# Fitting a helical minibinder to a plant glutaredoxin domain

The surface covered by the binder lies on a glutaredoxin domain-containing protein from Pentapetalae. It consists of two helical stretches and the loops beside them. One stretch begins at a cluster of cysteines and a methionine, the other mixes aliphatic side chains with a glutamate and a histidine, and a glutamine-rich loop lies at the edge.

Target sequence: MQVVKESSSMRMVGESRMESIYERVRLLVSGNAVVVFTMSGCCMCHVVKQLLFGLGVGPTIVELDRDVAGKEIHALLFQLAGDGQQQPVPAVFVGGKFLGGIETVMACHINGTLVPLLKQAGALWL

The binder is a 90-residue miniprotein that meets this surface with its second and third helices.

Starting binder sequence: RKNRLEKYLEYFEKLAKIFGSDDFVRFFKEFRKLLKLREENGGDDRVIRRLERIFLLFLEEAEDHTDDPEARRIAREARREIREFIRRRR

The two are predicted to dock like this:
């Protein structure tokens, strides 16, 4: 509720704000080869960042706890993560598509599909 | 004598008993799953190197962000041993 703290009025303002937040996220992830949504102090977020750096990728980082829309983006990412996911960060987007969190990134790295995905998105110029 | 993957599992289990935060529990669950999937495939050098890489990154985080001196010691020892394995090329 940007203008009003009243919970009942948040429904109307929240929908307009959430559409604005969704569009911001869409533009960000479509305009950057790799985007990682994080929280400061998140150890698994740092692991993902360091893995990508070690592969030669410099992702666009969004720290949700330091972003004015961080709570709204957090809620959006929680919905994108789907069933059973309690921690929406780190949330990794590659080539405009949601890849997943730490579990998915680990699996893709280990099974060898992560680097090809990064190349397809233009994040690696080899 | 214990092979490299058995040693990684041993270090992992020791750390899993000490770390209780949700972030580390998620990492431990996924790492254990992936390690078990690969222990029967002990000859695939690329998969093992990818496992070692991410385990090293996790161990660095554990060493830097834990207040438990035993966890710090275990992480430090595990990092040293993994780097030695990498240097010697198994």
């Amino acid at each position: 509720m940007q203008v009003v703290k009243e919970s009942s009025s948040m429904r109307m303002v929240g929908e307009s704000r959430m559409e604005s937040i969704y569009e911001r996220v869409r533009l960000l992830v479509s305009g950057n080869a790799v985007v990682v949504f994080t929280m400061s102090g998140c150890c698994m977020c740092h692991v993902v960042k360091q893995l990508l750096f070690g592969l030669g990728v410099g992702p666009t980082i969004v720290e949700l706890d330091r972003d004015v829309a961080g709570k709204e983006i957090h809620a959006l990412l929680f919905q994108l993560a789907g069933d059973g996911q309690q921690q929406p960060v780190p949330a990794v987007f590659v080539g405009g598509k949601f890849l997943g969190g730490i579990e998915t990134v680990m699996a893709c790295h280990i099974n060898g599909t992560l680097v090809p995905l990064l190349k397809q998105a233009g994040a690696l110029w080899l | 004598r214990k092979n490299r993957l058995e040693k990684y599992l041993e270090y992992f289990e020791k750390l899993a008993k000490i770390f209780g935060s949700d972030d580390f529990v998620r990492f431990f669950k996924e790492f254990r799953k992936l390690l078990k999937l690969r222990e029967e495939n002990g000859g695939d050098d690329r998969v093992i190197r990818r496992l070692e890489r991410i385990f090293l990154l996790f161990l660095e985080e554990a060493e830097d962000h834990t207040d438990d001196p035993e966890a710090r010691r275990i992480a430090r020892e595990a990092r040293r041993e993994i780097r030695e394995f990498i240097r010697r090329r198994r």

All structures and binding effects described here come from computational prediction, and none from laboratory measurement. Each candidate adds two substitutions to the reference, the best design up to that point, and is compared with it. Substitutions are always in the binder, and target residues are identified as such.

## The polar edge and the hydrophobic centre

The first candidate combines R26H and L57I. On helix 2, R26 forms a salt bridge with target E103 and a hydrogen bond to the backbone of target Q87. On helix 3, L57 rests against target Q50 and L51. After these substitutions, the binder is predicted to hold the target more loosely than the reference does. H26 hydrogen-bonds to target E103, but the salt bridge and loop contact are gone, while I57 adds target V47. Binder E30 now lies close to target E103, which suggests that the arginine helps offset repulsion between the two acids.

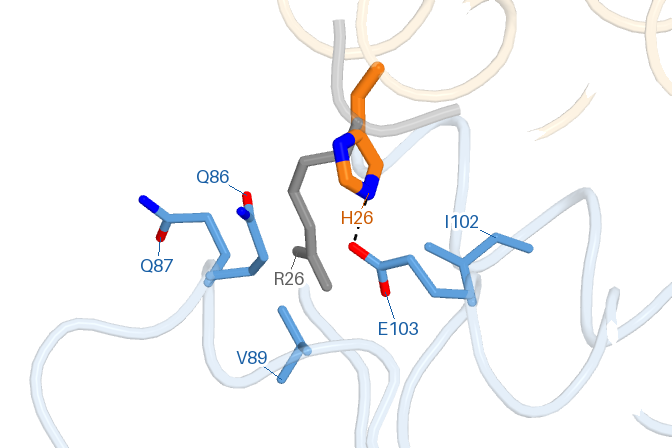
R26H near target Q87, V89 and E103, with the old side chain in gray, the new one in orange and target residues in blue. These views use one predicted model apiece and draw its polar contacts as dashes; the discussion ignores those that don't recur across predictions.

D23V and R53F replace an aspartate touching target M44 and a helix 3 arginine that grazes target Q50, L51, G54 and H109. Once they are introduced, the modelled interaction weakens. V23 still meets target M44, and F53 settles on target L51 and G54. However, binder R26 loses its loop hydrogen bond, and binder E30 and F31 leave target M106, losses that may outweigh the new packing.

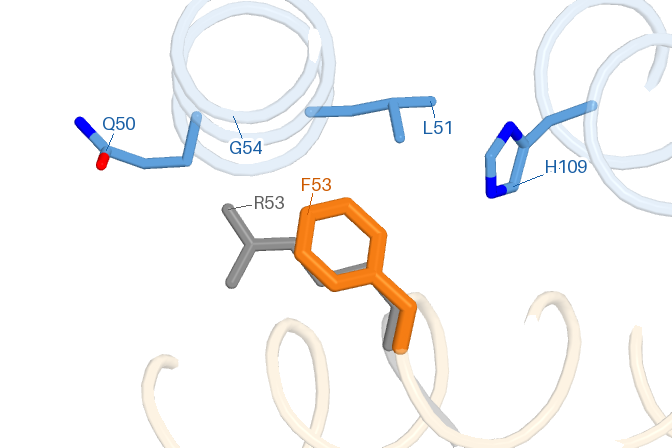
R53F beside target Q50, L51, G54 and H109.

F31L on helix 2 and I54F on helix 3 alter two side chains that converge on target M106. This variant is predicted to bind the target worse. L31 keeps that contact and F54 spreads over target V47, I102 and M106, but binder R26, E30 and L34 each give up a contact. The redistributed bulk may shift helix 2 out of place.

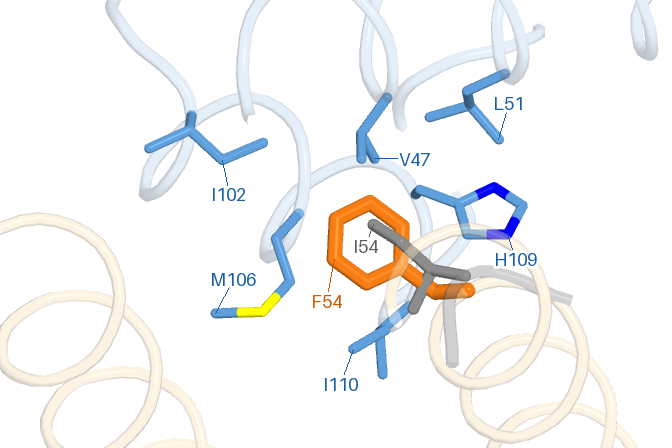
I54F among target V47, I102, M106 and I110.

## Along the third helix

The next candidate carries I54S, at the isoleucine facing target M106, and E61K, at a glutamate lying against target C43, H46 and V47. In the prediction, these substitutions greatly weaken binding. No reliable bound arrangement emerges, so any explanation is tentative: serine withdraws hydrophobic surface from the centre, and lysine reverses a charge at the interface.

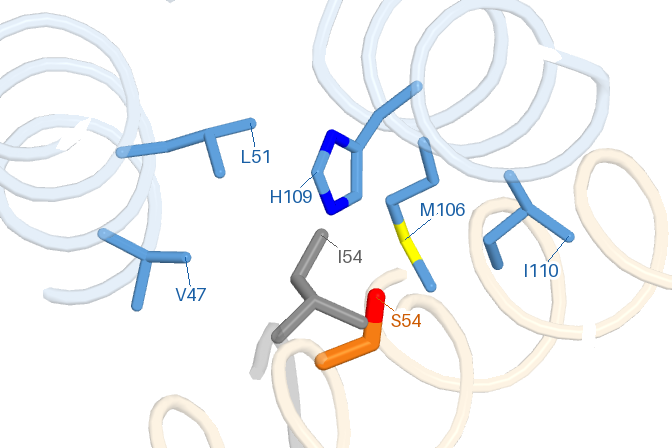
I54S superimposed on the reference pose, near target V47, L51 and M106.

R50P and E61D change an arginine that lies on and hydrogen-bonds with target H109 and I110, and shorten the glutamate beside target H46. If both are introduced, the computed verdict is severe impairment, so the starting design remains the reference. The binder cannot be placed with confidence. Proline lacks the arginine's reach and could distort helix 3, while aspartate may fall short of the glutamate's partners.

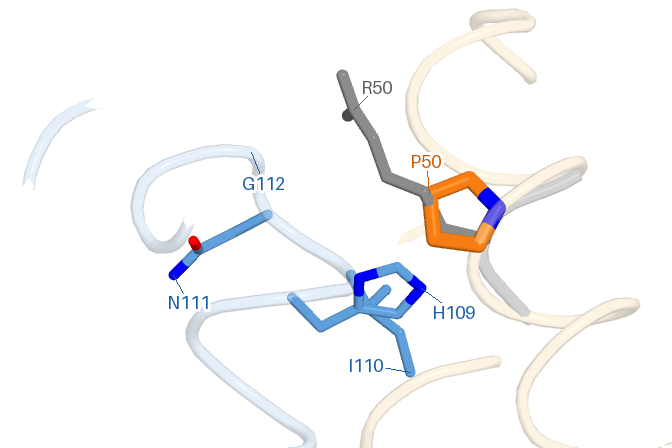
R50P overlaid on the reference pose, beside target H109, I110, N111 and G112.

L57I returns, now with H65F. The leucine touches target Q50 and L51, and the histidine, farther along helix 3, touches target C43. Due to this pair, the predicted interaction is reinforced, and the candidate becomes the reference. I57 again adds target V47, and F65 covers target G41, C42, C43 and H46, although binder E61 releases target C43. A nonpolar ring plausibly suits the cysteine cluster. Since L57I also occurs in a weaker candidate, its extra contact does not guarantee a gain.

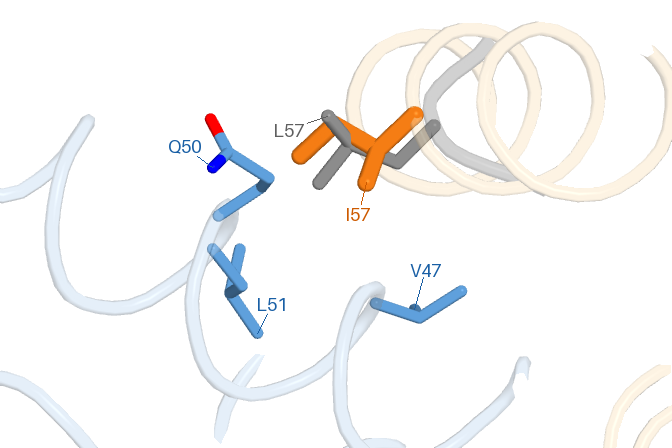
L57I facing target V47, Q50 and L51.

## The periphery and the flanks of the contact surface

R38L on helix 2 and D45E on helix 3 affect residues with no persistent target contact. After these substitutions, the binder is expected to grip the target more tightly than the reference does, and both are carried forward with L57I and H65F. Neither new side chain engages the target steadily. Elsewhere, binder R50 gains a hydrogen bond to the backbone of target H109, and binder I54 reaches target H109 and I110, while binder R26 and L34 lose some packing. Leucine and glutamate both favor helices, so an indirect effect on the fold is possible, but the contacts do not establish the cause.

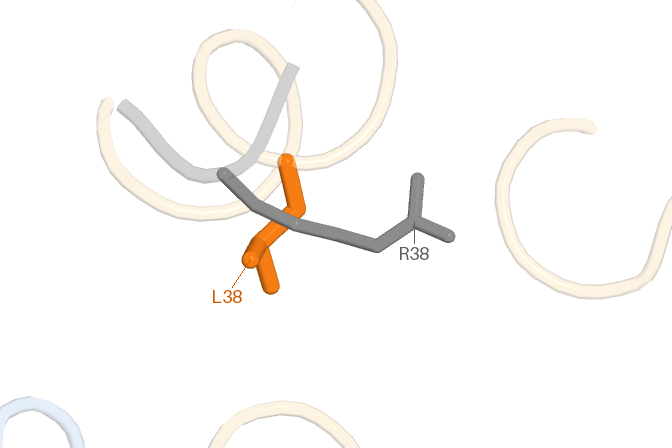
R38L in the binder, with no target residue near enough to be shown.

D23M and E30I remove two acids from helix 2, one now only brushing target M44 and the other lying against target E103 and M106. Once they are introduced, the computed interaction weakens sharply. M23 meets target C43, I30 meets target M44 and I102, and binder K33 forms a salt bridge with target E103. Meanwhile, binder F24 leaves target C43 and M44, and binder R26 loses its bond to target Q87. The pattern suggests that helix 2 slides into a less favorable position.

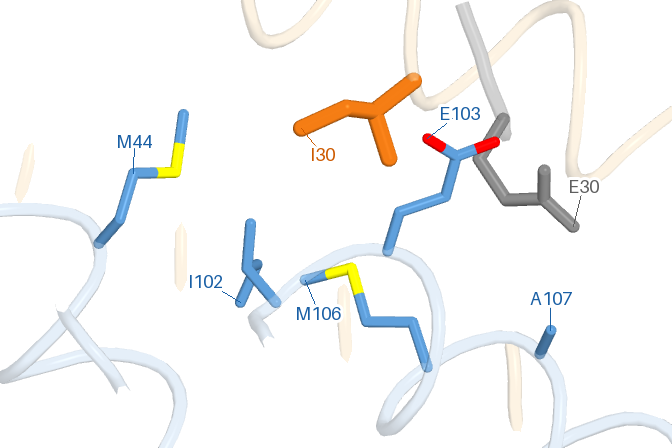
E30I near target M44, I102, E103 and M106.

R26S removes the arginine that, in this reference, links target Q85, Q87 and E103, while V47W enlarges a helix 3 valine at the fringe of target I110. The variant is predicted to bind far worse, and its placement is uncertain. Serine is probably too short to bridge those polar partners, and tryptophan may be hard to accommodate.

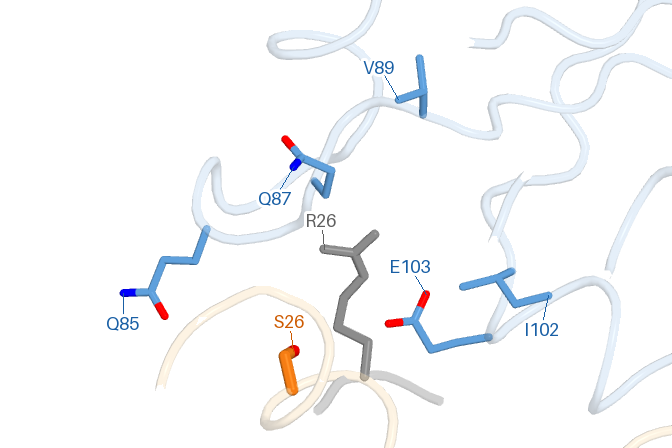
R26S with target Q85, Q87 and E103.

## Aliphatic contacts across the target helices

L51W and I57A act on the binder leucine touching target I110 and the isoleucine covering target V47, Q50 and L51. As modelled, the pair greatly weakens binding. There is no dependable complex to inspect, but crowding at one site and a gap at the other are both plausible.

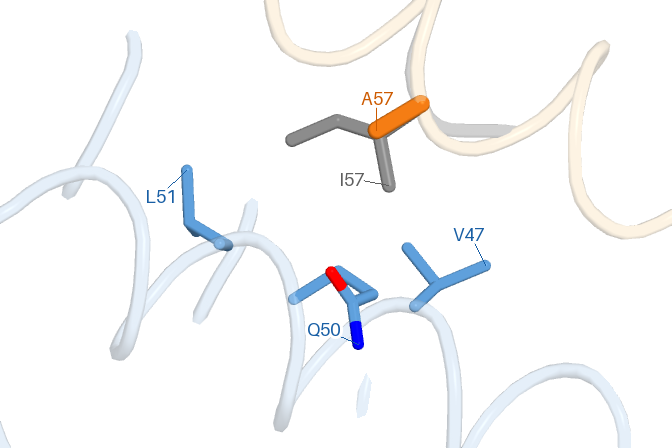
I57A placed on the reference pose, opposite target V47, Q50 and L51.

F31L and L51F exchange the residue types that face target M106 and I110, respectively. With both in place, the predicted result is impaired binding. Each new side chain keeps its partner, yet binder L34 moves from target I110 to M106, and binder R26 loses its bond to target Q87. Because the overall composition is unchanged, the position of the ring appears to matter.

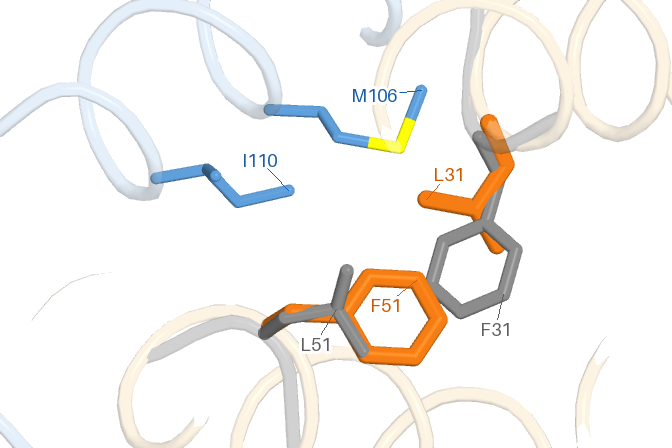
F31L and L51F beside target M106 and I110.

V47I extends the binder valine that skims target I110, and E61Y replaces the glutamate against target H46 and V47. Due to these substitutions, the modelled interaction is badly undermined. I47 remains marginal, and Y61 lies on target C43 and H46. Binder F58 gains target C43, but binder F24 loses target C43 and M44, and binder R50 loses a hydrogen bond to target H109. An added ring may disturb the existing fit around the cysteines.

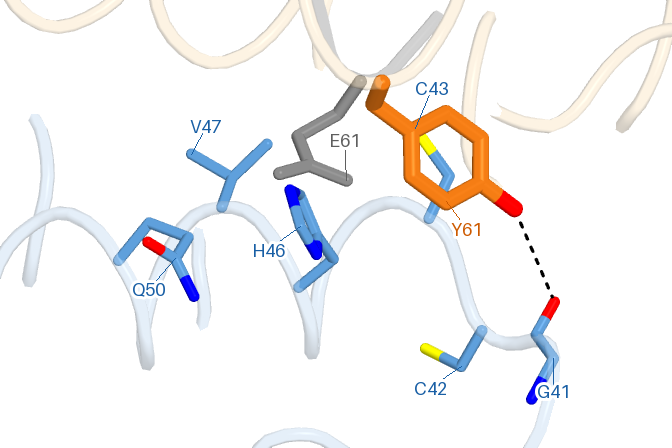
E61Y near target C43, H46 and V47.

E30L and F31Y alter neighbours that both touch target M106, with E30 also meeting target E103. After the change, the binder is predicted to hold on much more loosely than the reference does. L30 retains both partners, but Y31 has no stable target contact, binder F24 disengages from target C43 and M44, and the bond to target Q87 disappears. A hydroxyl may be unwelcome beside the methionine, although the loss of E30 could also contribute.

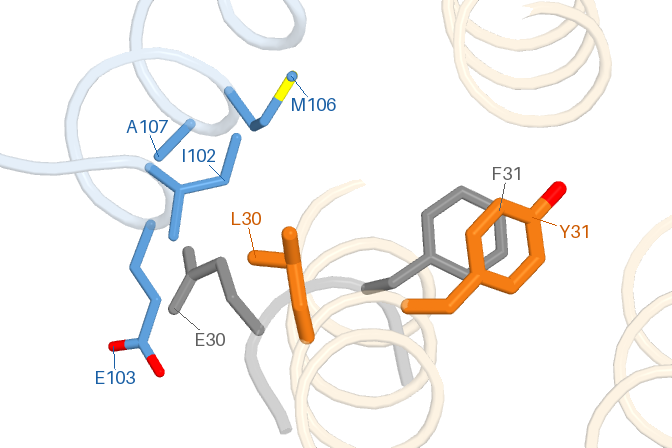
E30L and F31Y with target I102, E103, M106 and A107.

## The rim, the cysteine cluster and the glutamine loop

D22E lengthens a helix 2 aspartate just within reach of target Q87. It comes with R50V, at the arginine that bonds to the backbone of target H109 and I110 and touches target G112. Once both are introduced, the predicted interaction weakens greatly, leaving no well-defined complex. A valine side chain cannot donate hydrogen bonds, which offers one likely reason.

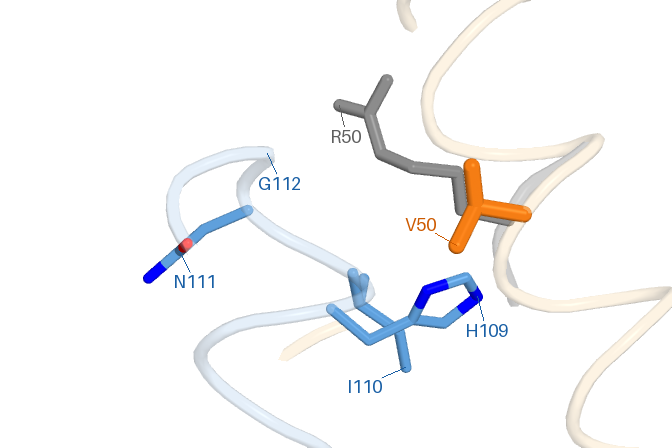
R50V mapped onto the reference pose, near target H109, I110 and G112.

The same D22E, near target Q87, is next paired with I57K, at the contact with target V47, Q50 and L51. This variant is expected to bind much worse. Its bound geometry is unresolved. Putting a charge against a largely aliphatic patch is probably costly, though D22E may share responsibility.

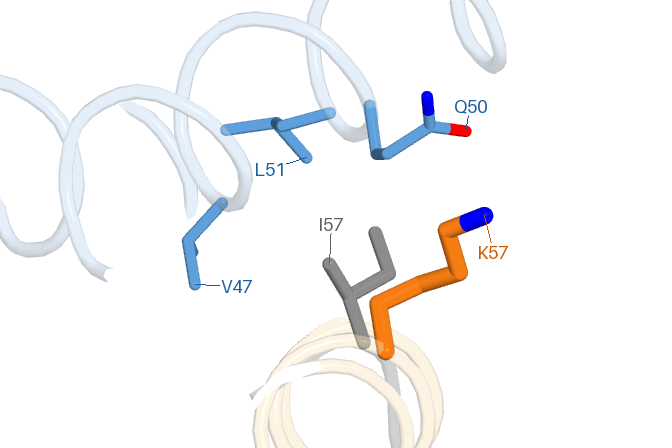
I57K superimposed on the reference pose, facing target V47, Q50 and L51.

F24W and F27L resize two rings on helix 2. F24 covers target C43 and M44, and F27 spans target M44, I102 and M106. By computation, these substitutions weaken binding substantially. W24 keeps its partners, but L27 no longer reaches target I102, binder F58 leaves target M44, and the bond to target Q87 is lost. The phenylalanines seem to fit around the methionine in a way this pair cannot reproduce.

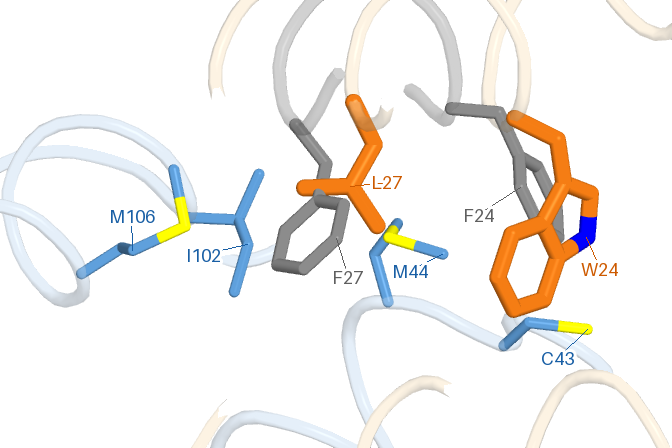
F24W and F27L around target C43, M44, I102 and M106.

R26Y and E61D replace the arginine joining target Q85, Q87 and E103 and the glutamate on target H46 and V47. If they are introduced, the forecast is a large loss of binding. No trustworthy pose results. Tyrosine cannot preserve the salt bridge and aspartate has less reach, so either could contribute.

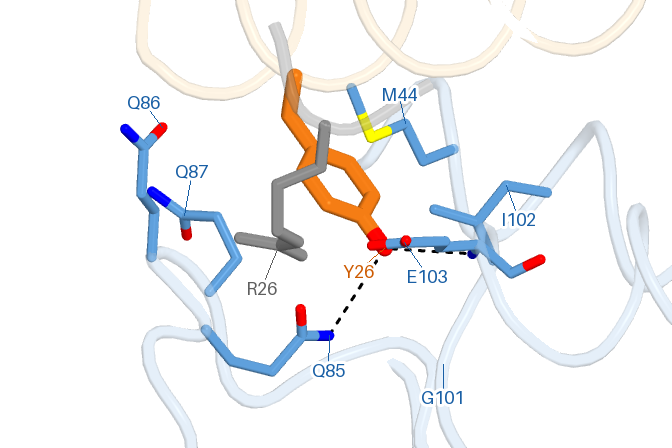
R26Y near target Q85, Q86, Q87 and E103.

D22E and D23S change adjacent aspartates in glancing contact with target Q87 and M44, respectively. Due to the pair, the predicted interaction is strongly undermined. E22 grazes target Q86, S23 grazes target M44 and Q87, and binder R50 loses a hydrogen bond to target H109. These small differences do not explain so large an effect.

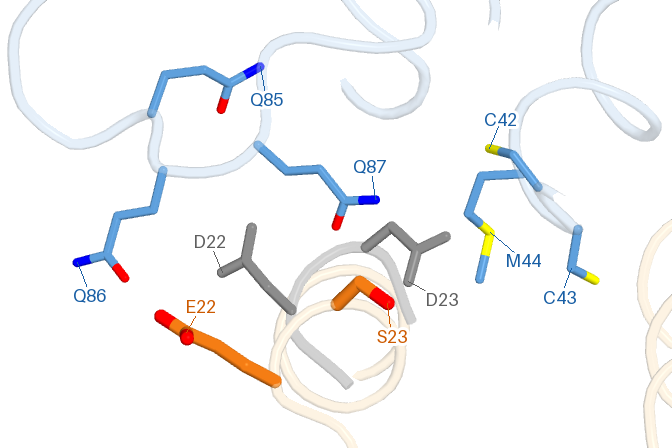
D22E and D23S near target M44, Q86 and Q87.

## What the surface asks of a binder

The best design overall carries R38L, D45E, L57I and H65F. It is predicted to bind far better than the starting design, and its interface is modelled with confidence.

Final binder sequence: RKNRLEKYLEYFEKLAKIFGSDDFVRFFKEFRKLLKLLEENGGDERVIRRLERIFLIFLEEAEDFTDDPEARRIAREARREIREFIRRRR

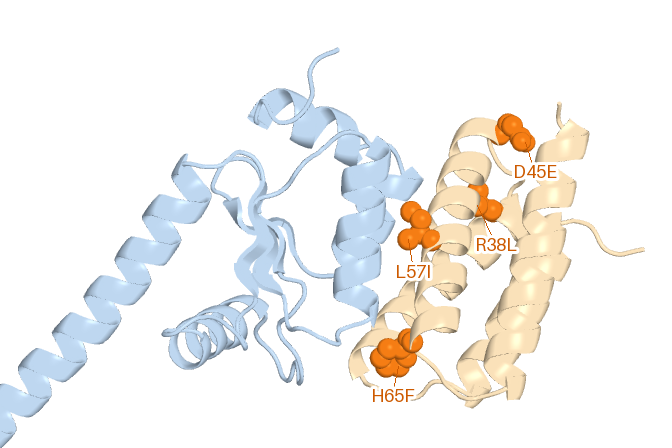
The final complex, with the target in pale blue, the binder in pale orange and the side chains changed by R38L, D45E, L57I and H65F as orange spheres.

The predictions favor a closely fitted hydrophobic centre. Binder F24, F27 and F58 surround target M44, while binder F27, F31 and I54 meet target M106. Aliphatic side chains at binder positions 34, 51 and 54 cover target I110. Isoleucine at binder position 57 reaches target V47, Q50 and L51, and phenylalanine at binder position 65 rests on target C43.

At the edges, they favor long polar side chains: binder R26 for target E103 and the glutamine loop, binder R50 for the backbone of target H109 and I110, and glutamates at binder positions 30 and 61. Away from the interface, binder L38 and E45 are favored together.

Because the substitutions come in pairs, preferences at single positions remain inferences. With that limit, the predictions argue against replacing the two arginines, resizing the central hydrophobic residues, putting polar groups at binder positions 31, 54 or 57, or altering the acids at binder positions 22, 23, 30 and 61. Added hydrophobic contact is disfavored where it comes at the expense of the existing packing and the hydrogen bonds at the rim.